Interviewer: The target is a KEOPS complex subunit from Nitrososphaerota, or possibly one domain of it: MSLEGQPVESEAELRMRFESELTAELVMKALQPDNEPLPSGLHITVKRAGSTLIFKVRSKRPIMSLLATLDDIISSTILVLRAAKAVERPSSPEG

The starting binder is an antibody Fv: VH: QITLKESGPTLVKPTQTLTLTCTFSGFSLNWLFVRGSWIRQPPGKALEWLASIKFLDLKEYNPSLKSRLTVTKDTSKNQVVLTMTNMDPVDTATYYCAREVDGHFFYWGQGTLVTVSS VL: DIQMTQSPSSLSTSVGDRVTITCRASQDINLGLAWYQQKPGKAPKLLIYDAYMLESGVASRFSGSGSGTDFTFTISSLQPEDVATYFCQQASSSPLTFGQGTKLEIK

Folding the sequences together gives this model.
């Protein structure tokens, strides 16, 4: 048995507070992080508490893979918020 | 359960544009971590990654081919589309679509052989 | 671009033998290395990801190790169904690149 082959178990919790419950719900639906399948060493759940989203990430993958996963969640949330802001109060351009 | 299927022409003439479609079932392209990817393999040669597309249309291309490639997706049809311009006989290969997570290709389509000849 | 070099290019050995294939990256890729099996006329199948993680449904006789630039793929006891071409792929940076493959045959 290789020591390099031993799993490293890690957990992370990411909490994000939004300006409103509606915004939190929009982000949660847009990200859909619970939709499987993911690599067998990675498990992610999300729940909403009011205007806060709580992501719980468990990983048997290398620690750098866990950090990349967290970065993806944050980056995608930012993109969703920018897209939602553009739609939320659009000017009515002609086309 | 999870399947990917490539569709498109099997014969293309030099200088023409190739358009291939990958249809996914059993999962959605709206996932945070999922990328739809295209990889090709010339007969008897190494695999070559071409392009990937992920959530909110973020795209990555192999720099050696970037000027010739366009990847798009249609989430309502669960499809990813590859367009490759100015085809040449050296582009003859089996073209695969794949489901990519963190640079690893967990699921592959069956592949479609595209032959480029006059 | 990160070049991936496999060794050997082909290998012929007996059922029950231990098989070892190596892969070298031209730059440090940490643990960002996958191993695939490809049988003739078929799409590749992922066996190992993150250098050492066995994909679901893959037989336990397959394993991977290494980090940085030097990686090893092992079949602990070769079975007849393992006749295939095996190749590595780096997942560390764009463009994603593949080794040229190792053709494995049974004597």
């Amino acid at each position: 048995m290789s020591l390099e082959g031993q799993p490293v178990e890690s957990e992370a919790e990411l909490r994000m507070r939004f300006e409103s419950e509606l915004t939190a719900e929009l982000v949660m639906k847009a990200l859909q992080p619970d939709n499987e399948p993911l690599p067998s060493g990675l498990h992610i759940t999300v729940k909403r508490a009011g205007s806060t989203l709580i992501f719980k990430v468990r990983s048997k993958r290398p620690i750098m893979s866990l950090l990349a996963t967290l970065d993806d969640i944050i980056s995608s949330t930012i993109l969703v918020l920018r897209a939602a802001k553009a739609v939320e109060r659009p000017s009515s351009p002609e086309g | 359960q999870i399947t990917l299927k490539e569709s498109g022409p099997t014969l293309v003439k030099p200088t023409q544009t190739l358009t291939l479609t990958c249809t996914f079932s059993g999962f959605s392209l709206n996932w945070l971590f999922v990328r739809g990817s295209w990889i090709r393999q010339p007969p008897g040669k190494a695999l070559e990654w071409l392009a990937s597309i992920k959530f909110l249309d973020l795209k990555e291309y192999n720099p050696s081919l970037k000027s010739r490639l366009t990847v798009t997706k249609d989430t309502s049809k669960n499809q990813v589309v590859l367009t490759m311009t100015n085809m040449d006989p050296v582009d003859t290969a089996t073209y695969y679509c794949a489901r990519e997570v963190d640079g690893h290709f967990f699921y592959w389509g069956q592949g479609t052989l595209v032959t480029v000849s006059s | 671009d990160i070049q991936m070099t496999q060794s050997p290019s082909s290998l012929s050995t007996s059922v029950g033998d231990r098989v070892t294939i190596t892969c070298r990256a031209s730059q440090d890729i940490n643990l960002g290395l996958a191993w695939y099996q490809q049988k003739p006329g078929k799409a590749p199948k992922l066996l190992i990801y993150d250098a050492y993680m066995l994909e679901s449904g893959v037989a336990s006789r397959f394993s991977g190790s290494g980090s940085g630039t030097d990686f090893t793929f092992t079949i602990s006891s070769l079975q007849p169904e393992d006749v295939a071409t095996y190749f590595c792929q780096q997942a560390s940076s764009s463009p994603l690149t593949f080794g040229q493959g190792t053709k494995l045959e049974i004597k």

How does it sit, numbering the heavy chain (HC), light chain (LC) and target each sequentially?

Designer: Every structure and binding outcome here is a prediction, with no measurement behind it. The Fv gathers around a target loop, with HC Trp31 and Tyr107 against its Pro37, and HC Val101, HC Phe106 and LC Tyr49 against its Pro39. HC Phe33, Phe55 and Leu56 lie on the target's helices. Salt bridges join HC Lys54 to target Asp72, and both HC Asp102 and LC Asp50 to target Arg61.

Interviewer: Would HC valine 101 to phenylalanine tighten or loosen the grip on the target?

Designer: Tighten it, by prediction, and this variant becomes the current lead. Valine touches target Pro39, while phenylalanine also reaches Leu42, probably covering that hydrophobic patch more fully. Nearby, LC Met53 gains contact with target Lys60, and LC Tyr49 loses a hydrogen bond to target Ser40.

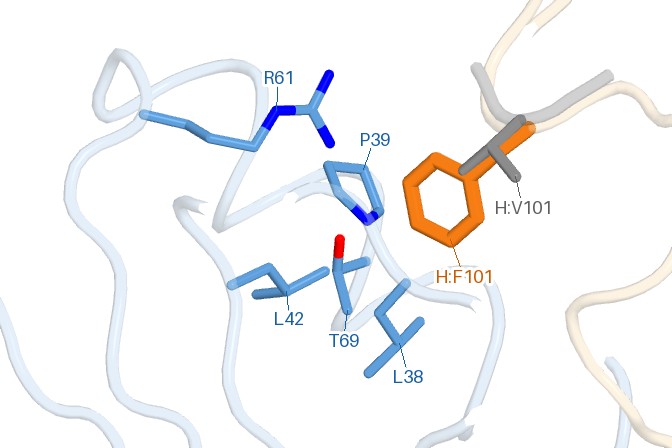
HC valine 101 (gray) to phenylalanine (orange), with target Leu38, Pro39 and Leu42 in blue. These views use one predicted model apiece and draw its polar contacts as dashes; the discussion ignores those that don't recur across predictions.

Interviewer: Does the Fv bind better with HC leucine 32 to threonine?

Designer: No, it is predicted to bind about the same, so leucine stays. Both residues rest against target Leu31 and hydrogen-bond to its backbone, which may explain the tie.

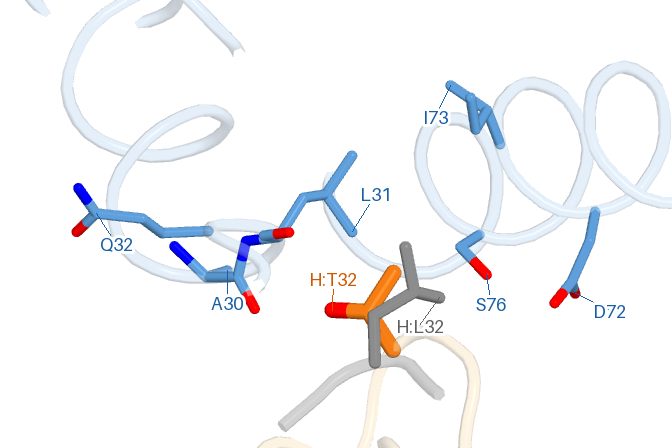
HC leucine 32 to threonine, near target Leu31, Ile73 and Ser76.

Interviewer: Which direction does affinity move with HC tryptophan 31 to threonine?

Designer: Computed affinity stays put, and the edit is dropped. Tryptophan touches target Gln32, Pro33, Glu36 and Leu38 and hydrogen-bonds to the target backbone, while threonine touches only Glu36. A new hydrogen bond from the HC Val34 backbone to that glutamate may help offset the loss.

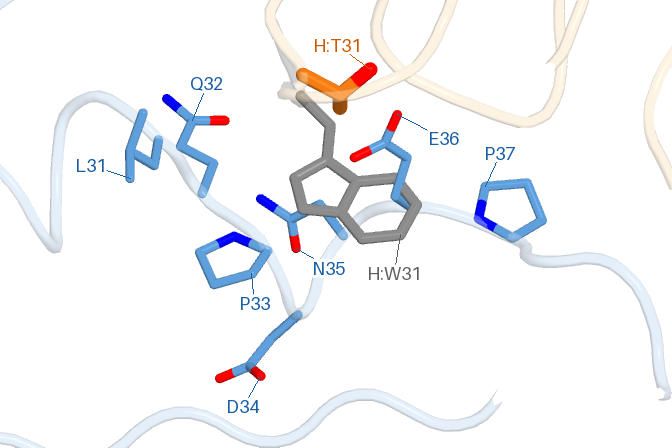
HC tryptophan 31 to threonine, near target Gln32, Pro33 and Glu36.

Interviewer: Would HC phenylalanine 55 to tryptophan tighten or loosen the grip?

Designer: Neither is expected, so phenylalanine remains. It contacts target Ala30, Leu31, Ser76 and Val80, whereas tryptophan keeps only Ala30 and Val80. The larger ring seems to find no extra use on these helices.

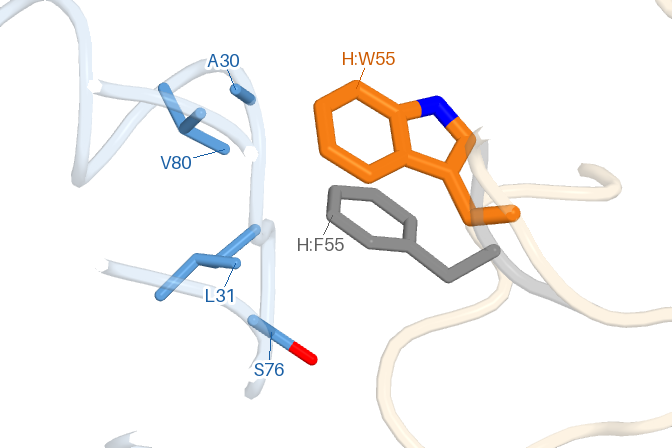
HC phenylalanine 55 to tryptophan, with target Ala30, Leu31, Ser76 and Val80.

Interviewer: Is binding better with LC tyrosine 49 to arginine?

Designer: No, it is predicted to be far worse. This framework tyrosine lies against target Pro39 and Arg61 and hydrogen-bonds to the Gly41 backbone. The variant cannot be placed reliably, so I can only infer that losing the ring and putting a positive charge near Arg61 is costly.

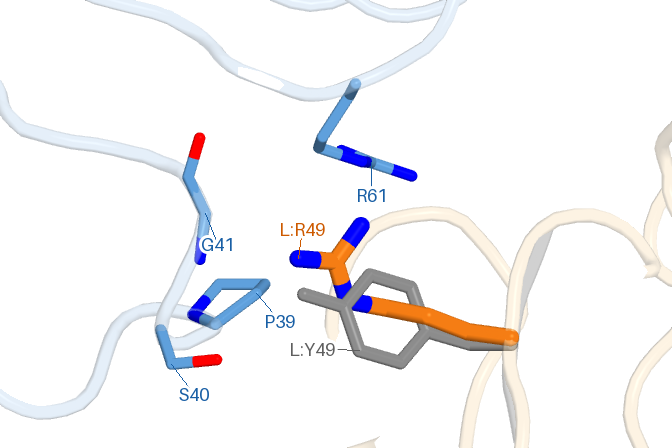
LC tyrosine 49 to arginine, overlaid on the earlier pose with target Pro39, Gly41 and Arg61.

Interviewer: Where does affinity go with LC methionine 53 to glycine?

Designer: Sharply downward in the prediction. Methionine leans on target Lys60, and the variant has no dependable binding arrangement. Glycine removes the side chain and may loosen the LC loop, but the lost contact alone hardly explains so large a fall.

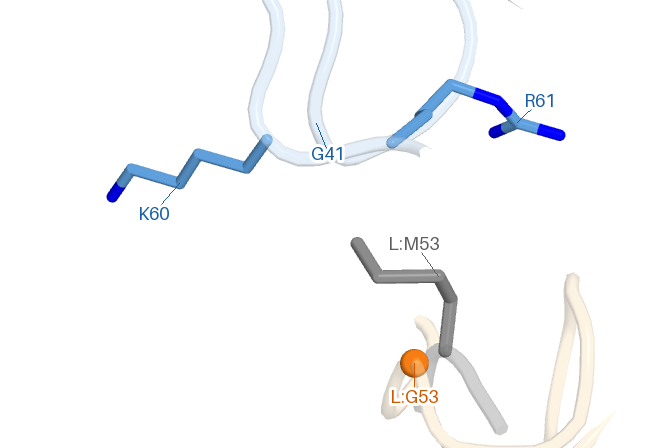
LC methionine 53 to glycine, near target Gly41, Lys60 and Arg61.

Interviewer: Would LC tyrosine 52 to arginine tighten or loosen the hold?

Designer: Loosen it, as modelled. Tyrosine lies across target Gly5, Pro7 and Pro62, while arginine only grazes Glu4. A flat ring probably suits those prolines better than a flexible, charged chain. A new salt bridge between HC Arg35 and target Asp72 does not rescue the variant.

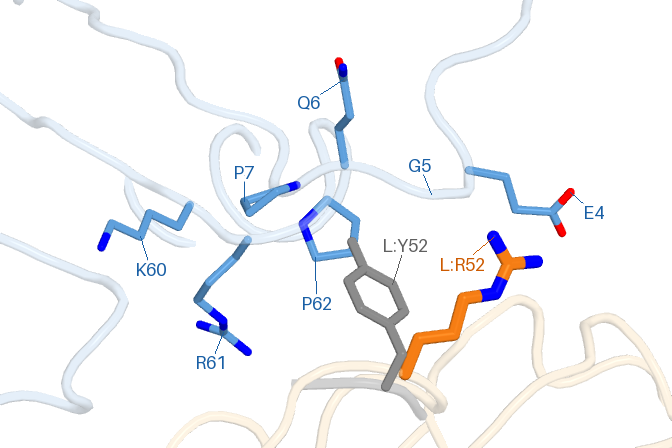
LC tyrosine 52 to arginine, with target Glu4, Gly5, Pro7 and Pro62.

Interviewer: Does the Fv bind better with HC phenylalanine 101 to aspartate?

Designer: No, predicted binding is much worse. Phenylalanine covers target Pro39 and Leu42, and with aspartate no trustworthy complex emerges. Burying a carboxylate there would probably strip away its water with little in return.

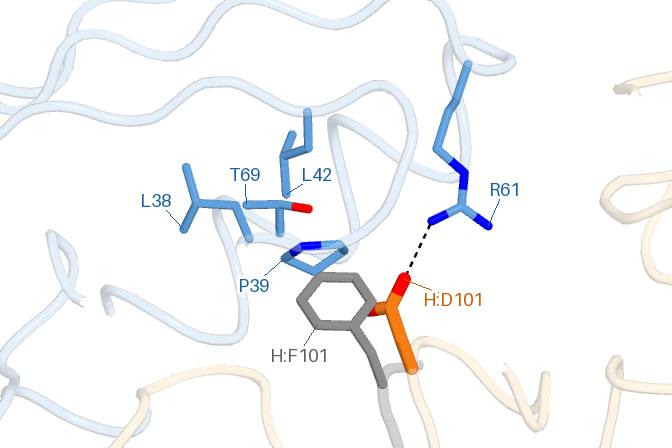
HC phenylalanine 101 to aspartate, near target Pro39, Leu42 and Arg61.

Interviewer: Which way does affinity move with LC methionine 53 to glutamate?

Designer: Computed affinity drops steeply. Glutamate might seem a natural partner for target Lys60, but the variant's placement is too uncertain to show any pairing. Together with the glycine result, this suggests that methionine's nonpolar length is what matters.

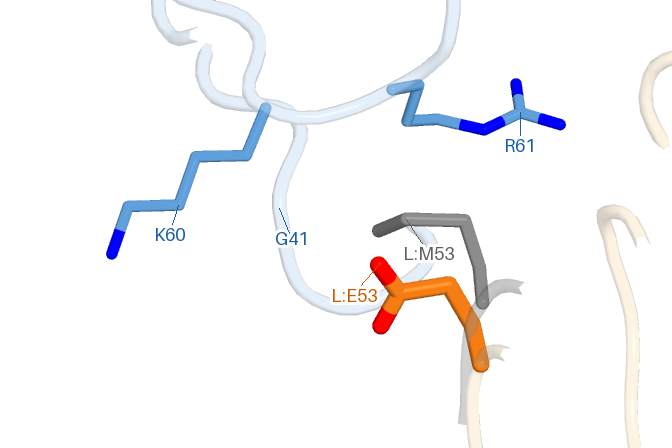
LC methionine 53 to glutamate, beside target Lys60 and Arg61.

Interviewer: Would HC phenylalanine 101 to arginine strengthen or weaken the grip?

Designer: Weaken it greatly, by prediction, so the current lead still carries only the HC Phe101 edit. No reliable pose shows what replaces the ring's contacts with target Pro39 and Leu42. Since both charges fare badly, the site appears to need a hydrophobic residue.

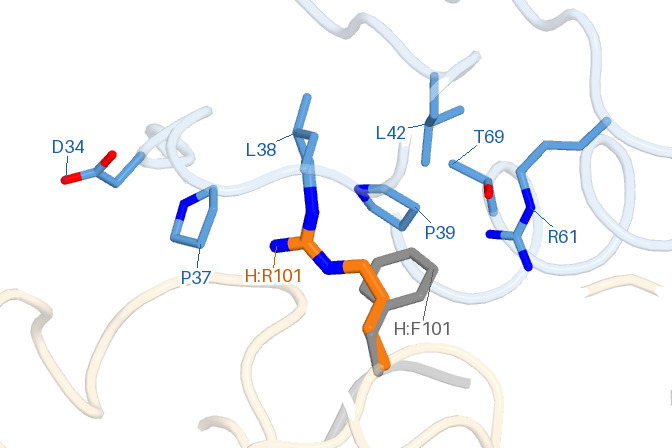
HC phenylalanine 101 to arginine, near target Leu38, Pro39 and Leu42.

Interviewer: Is binding better with HC aspartate 102 to glutamine?

Designer: Yes, it is predicted to be better, and the edit joins the current lead. Aspartate forms a salt bridge with target Arg61, whereas glutamine hydrogen-bonds to Arg61, Thr69 and Asp72. A neutral amide both donates and accepts hydrogen bonds, which likely suits this mixed-charge patch and avoids repelling Asp72.

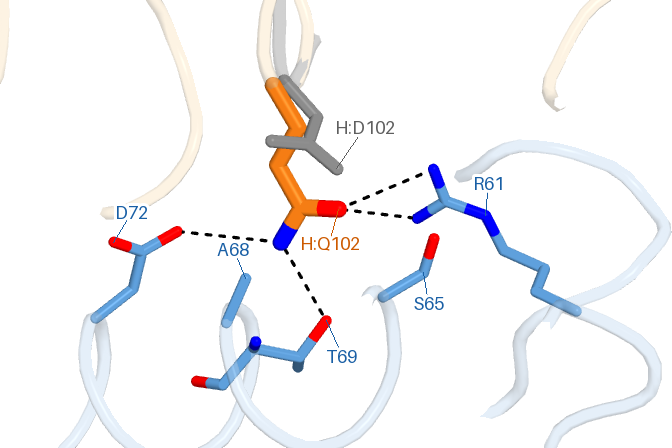
HC aspartate 102 to glutamine, with target Arg61, Thr69 and Asp72.

Interviewer: Where does affinity move with HC leucine 56 to tyrosine?

Designer: Nowhere, as computed, so leucine stays. Both touch target Leu79 and Val80. Tyrosine extends to Ala83 as well, but that added contact apparently counts for little.

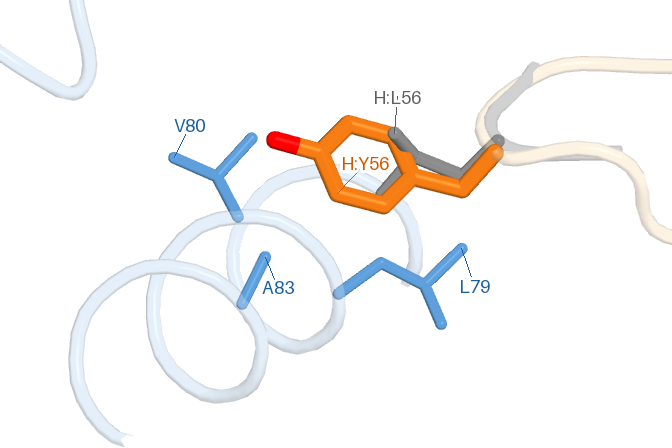
HC leucine 56 to tyrosine, with target Leu79, Val80 and Ala83.

Interviewer: Would HC phenylalanine 106 to histidine, together with LC tyrosine 52 to phenylalanine, tighten or loosen the grip?

Designer: Neither, the prediction says, and the pair is left out. HC His106 still meets target Pro39, and LC Phe52 keeps target Gly5 and Pro62 while adding Gln6 and Pro7. Elsewhere, gains accompany losses, including LC Met53's contact with target Lys60. Keeping a ring at each site may suffice, though opposing effects could also cancel.

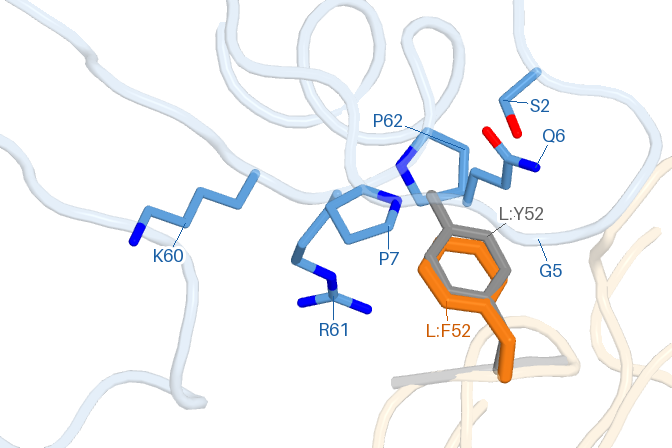
LC tyrosine 52 to phenylalanine, with target Gly5, Gln6, Pro7 and Pro62.

Interviewer: Does the Fv bind better with LC serine 92 to tyrosine?

Designer: No, modelled binding is about the same, and serine remains. Neither residue makes lasting contact with the target, so the ring presumably has nothing to hold.

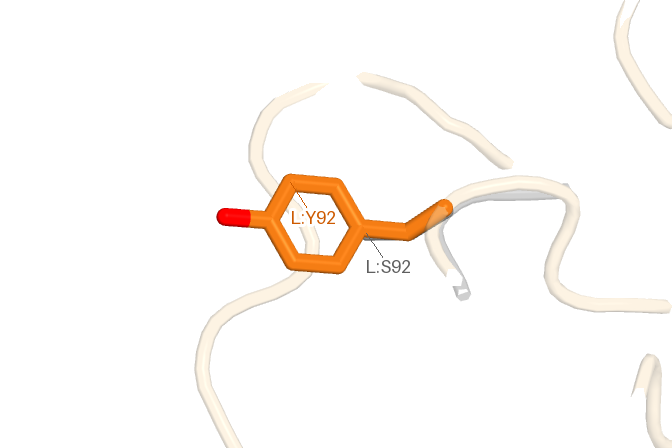
LC serine 92 to tyrosine, with no target residue close enough to draw.

Interviewer: Which direction does affinity move with HC serine 28 to methionine plus HC valine 34 to phenylalanine?

Designer: Upward, by prediction, and both enter the current lead. HC Met28 reaches target Gln32 and Asn35, where serine had no stable contact. HC Phe34 gives up valine's contact with target Glu36. Meanwhile, HC Leu32 gains a backbone hydrogen bond with target Leu31 and touches target Pro33. The HC loop may settle better, but neither edit can be credited alone.

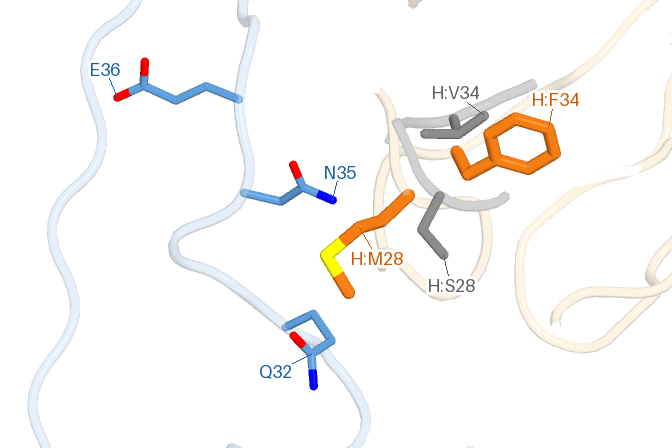
HC serine 28 to methionine and valine 34 to phenylalanine, with target Gln32, Asn35 and Glu36.

Interviewer: Would HC tryptophan 31 to glycine tighten or loosen the grip?

Designer: Tighten it, as modelled, making this the current lead. Tryptophan's contacts with target Gln32, Asn35 and Leu38 go, but the backbone of HC Gly31, Leu32, Phe33 and Phe34 now hydrogen-bonds to target Glu36. Glycine's small size and flexibility probably let the loop cup that carboxylate, which threonine did not achieve in the earlier lead.

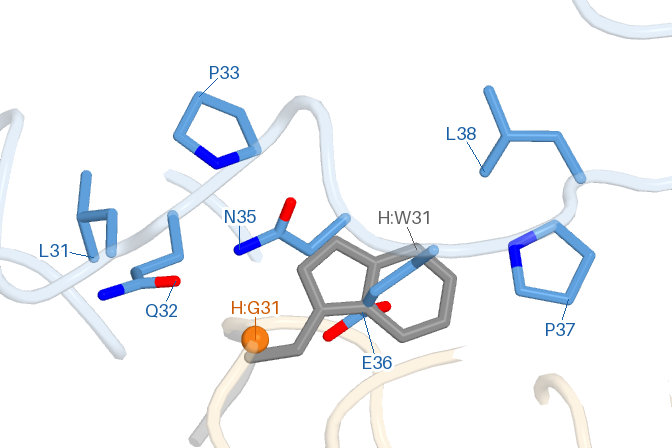
HC tryptophan 31 to glycine, near target Gln32, Asn35, Glu36 and Leu38.

Interviewer: Is binding better with HC glycine 31 to alanine?

Designer: No, it is predicted to be worse, so glycine stays. Alanine touches target Glu36 but lacks glycine's backbone hydrogen bond to it, and HC Leu32 loses contact with target Pro33. Even a methyl group seems to disturb the fit.

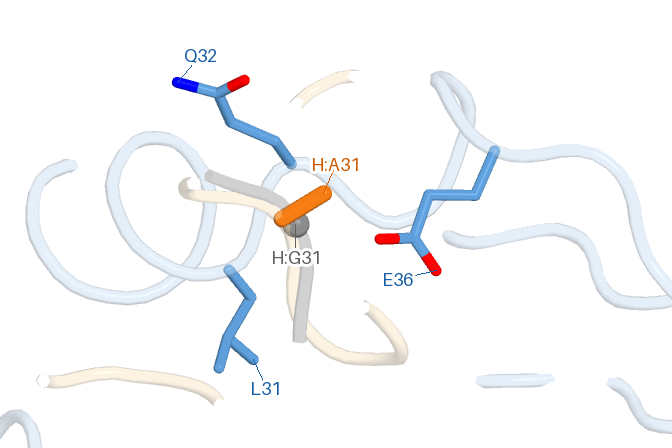
HC glycine 31 to alanine, near target Leu31, Gln32 and Glu36.

Interviewer: Which way does affinity go with HC phenylalanine 106 to tyrosine?

Designer: Downward, as computed, so phenylalanine is kept. Either ring rests on target Pro39. Despite some new contacts elsewhere, the backbone of HC Leu32, Phe33 and Phe34 loses its hydrogen bonds to target Glu36. The added hydroxyl may shift how the Fv sits, though the local contacts do not show how.

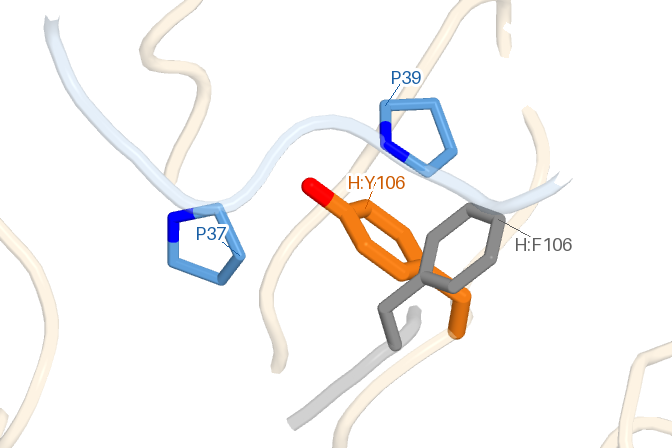
HC phenylalanine 106 to tyrosine, with target Pro37 and Pro39.

Interviewer: Which variant ranks highest overall?

Designer: The one carrying HC Met28, Gly31, Phe34, Phe101 and Gln102, with the LC unchanged. It is predicted to bind far better than the start, with a confidently modelled interface. Its sequence is: VH: QITLKESGPTLVKPTQTLTLTCTFSGFMLNGLFFRGSWIRQPPGKALEWLASIKFLDLKEYNPSLKSRLTVTKDTSKNQVVLTMTNMDPVDTATYYCAREFQGHFFYWGQGTLVTVSS VL: DIQMTQSPSSLSTSVGDRVTITCRASQDINLGLAWYQQKPGKAPKLLIYDAYMLESGVASRFSGSGSGTDFTFTISSLQPEDVATYFCQQASSSPLTFGQGTKLEIK

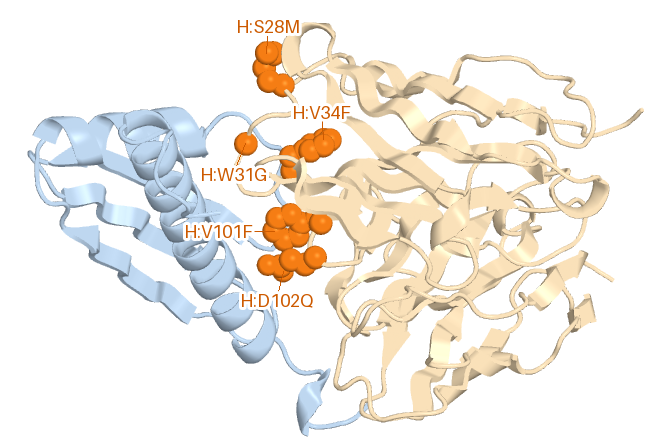
The whole final complex, with the target pale blue, the binder pale orange and side chains that differ from the start as orange spheres.

Interviewer: What does this target want from a binder?

Designer: The predictions favor aromatic rings around target Pro39, supplied by HC Phe101, HC Phe106 and LC Tyr49. They favor glycine at HC 31, apparently so the backbone can hold target Glu36, and a neutral amide at HC 102 between target Arg61 and Asp72. HC Met28 and Phe34 help when introduced together. Hydrophobic HC Leu32, Phe33, Phe55 and Leu56 cover the helices, with no gain from the larger residues tried at 55 and 56. LC 52 suits an aromatic ring, and LC 53 suits methionine.

They argue against charge at HC 101, arginine at LC 49 or 52, and glycine or glutamate at LC 53. Once the HC loop holds target Glu36, even an added methyl at HC 31 or hydroxyl at HC 106 is expected to weaken binding.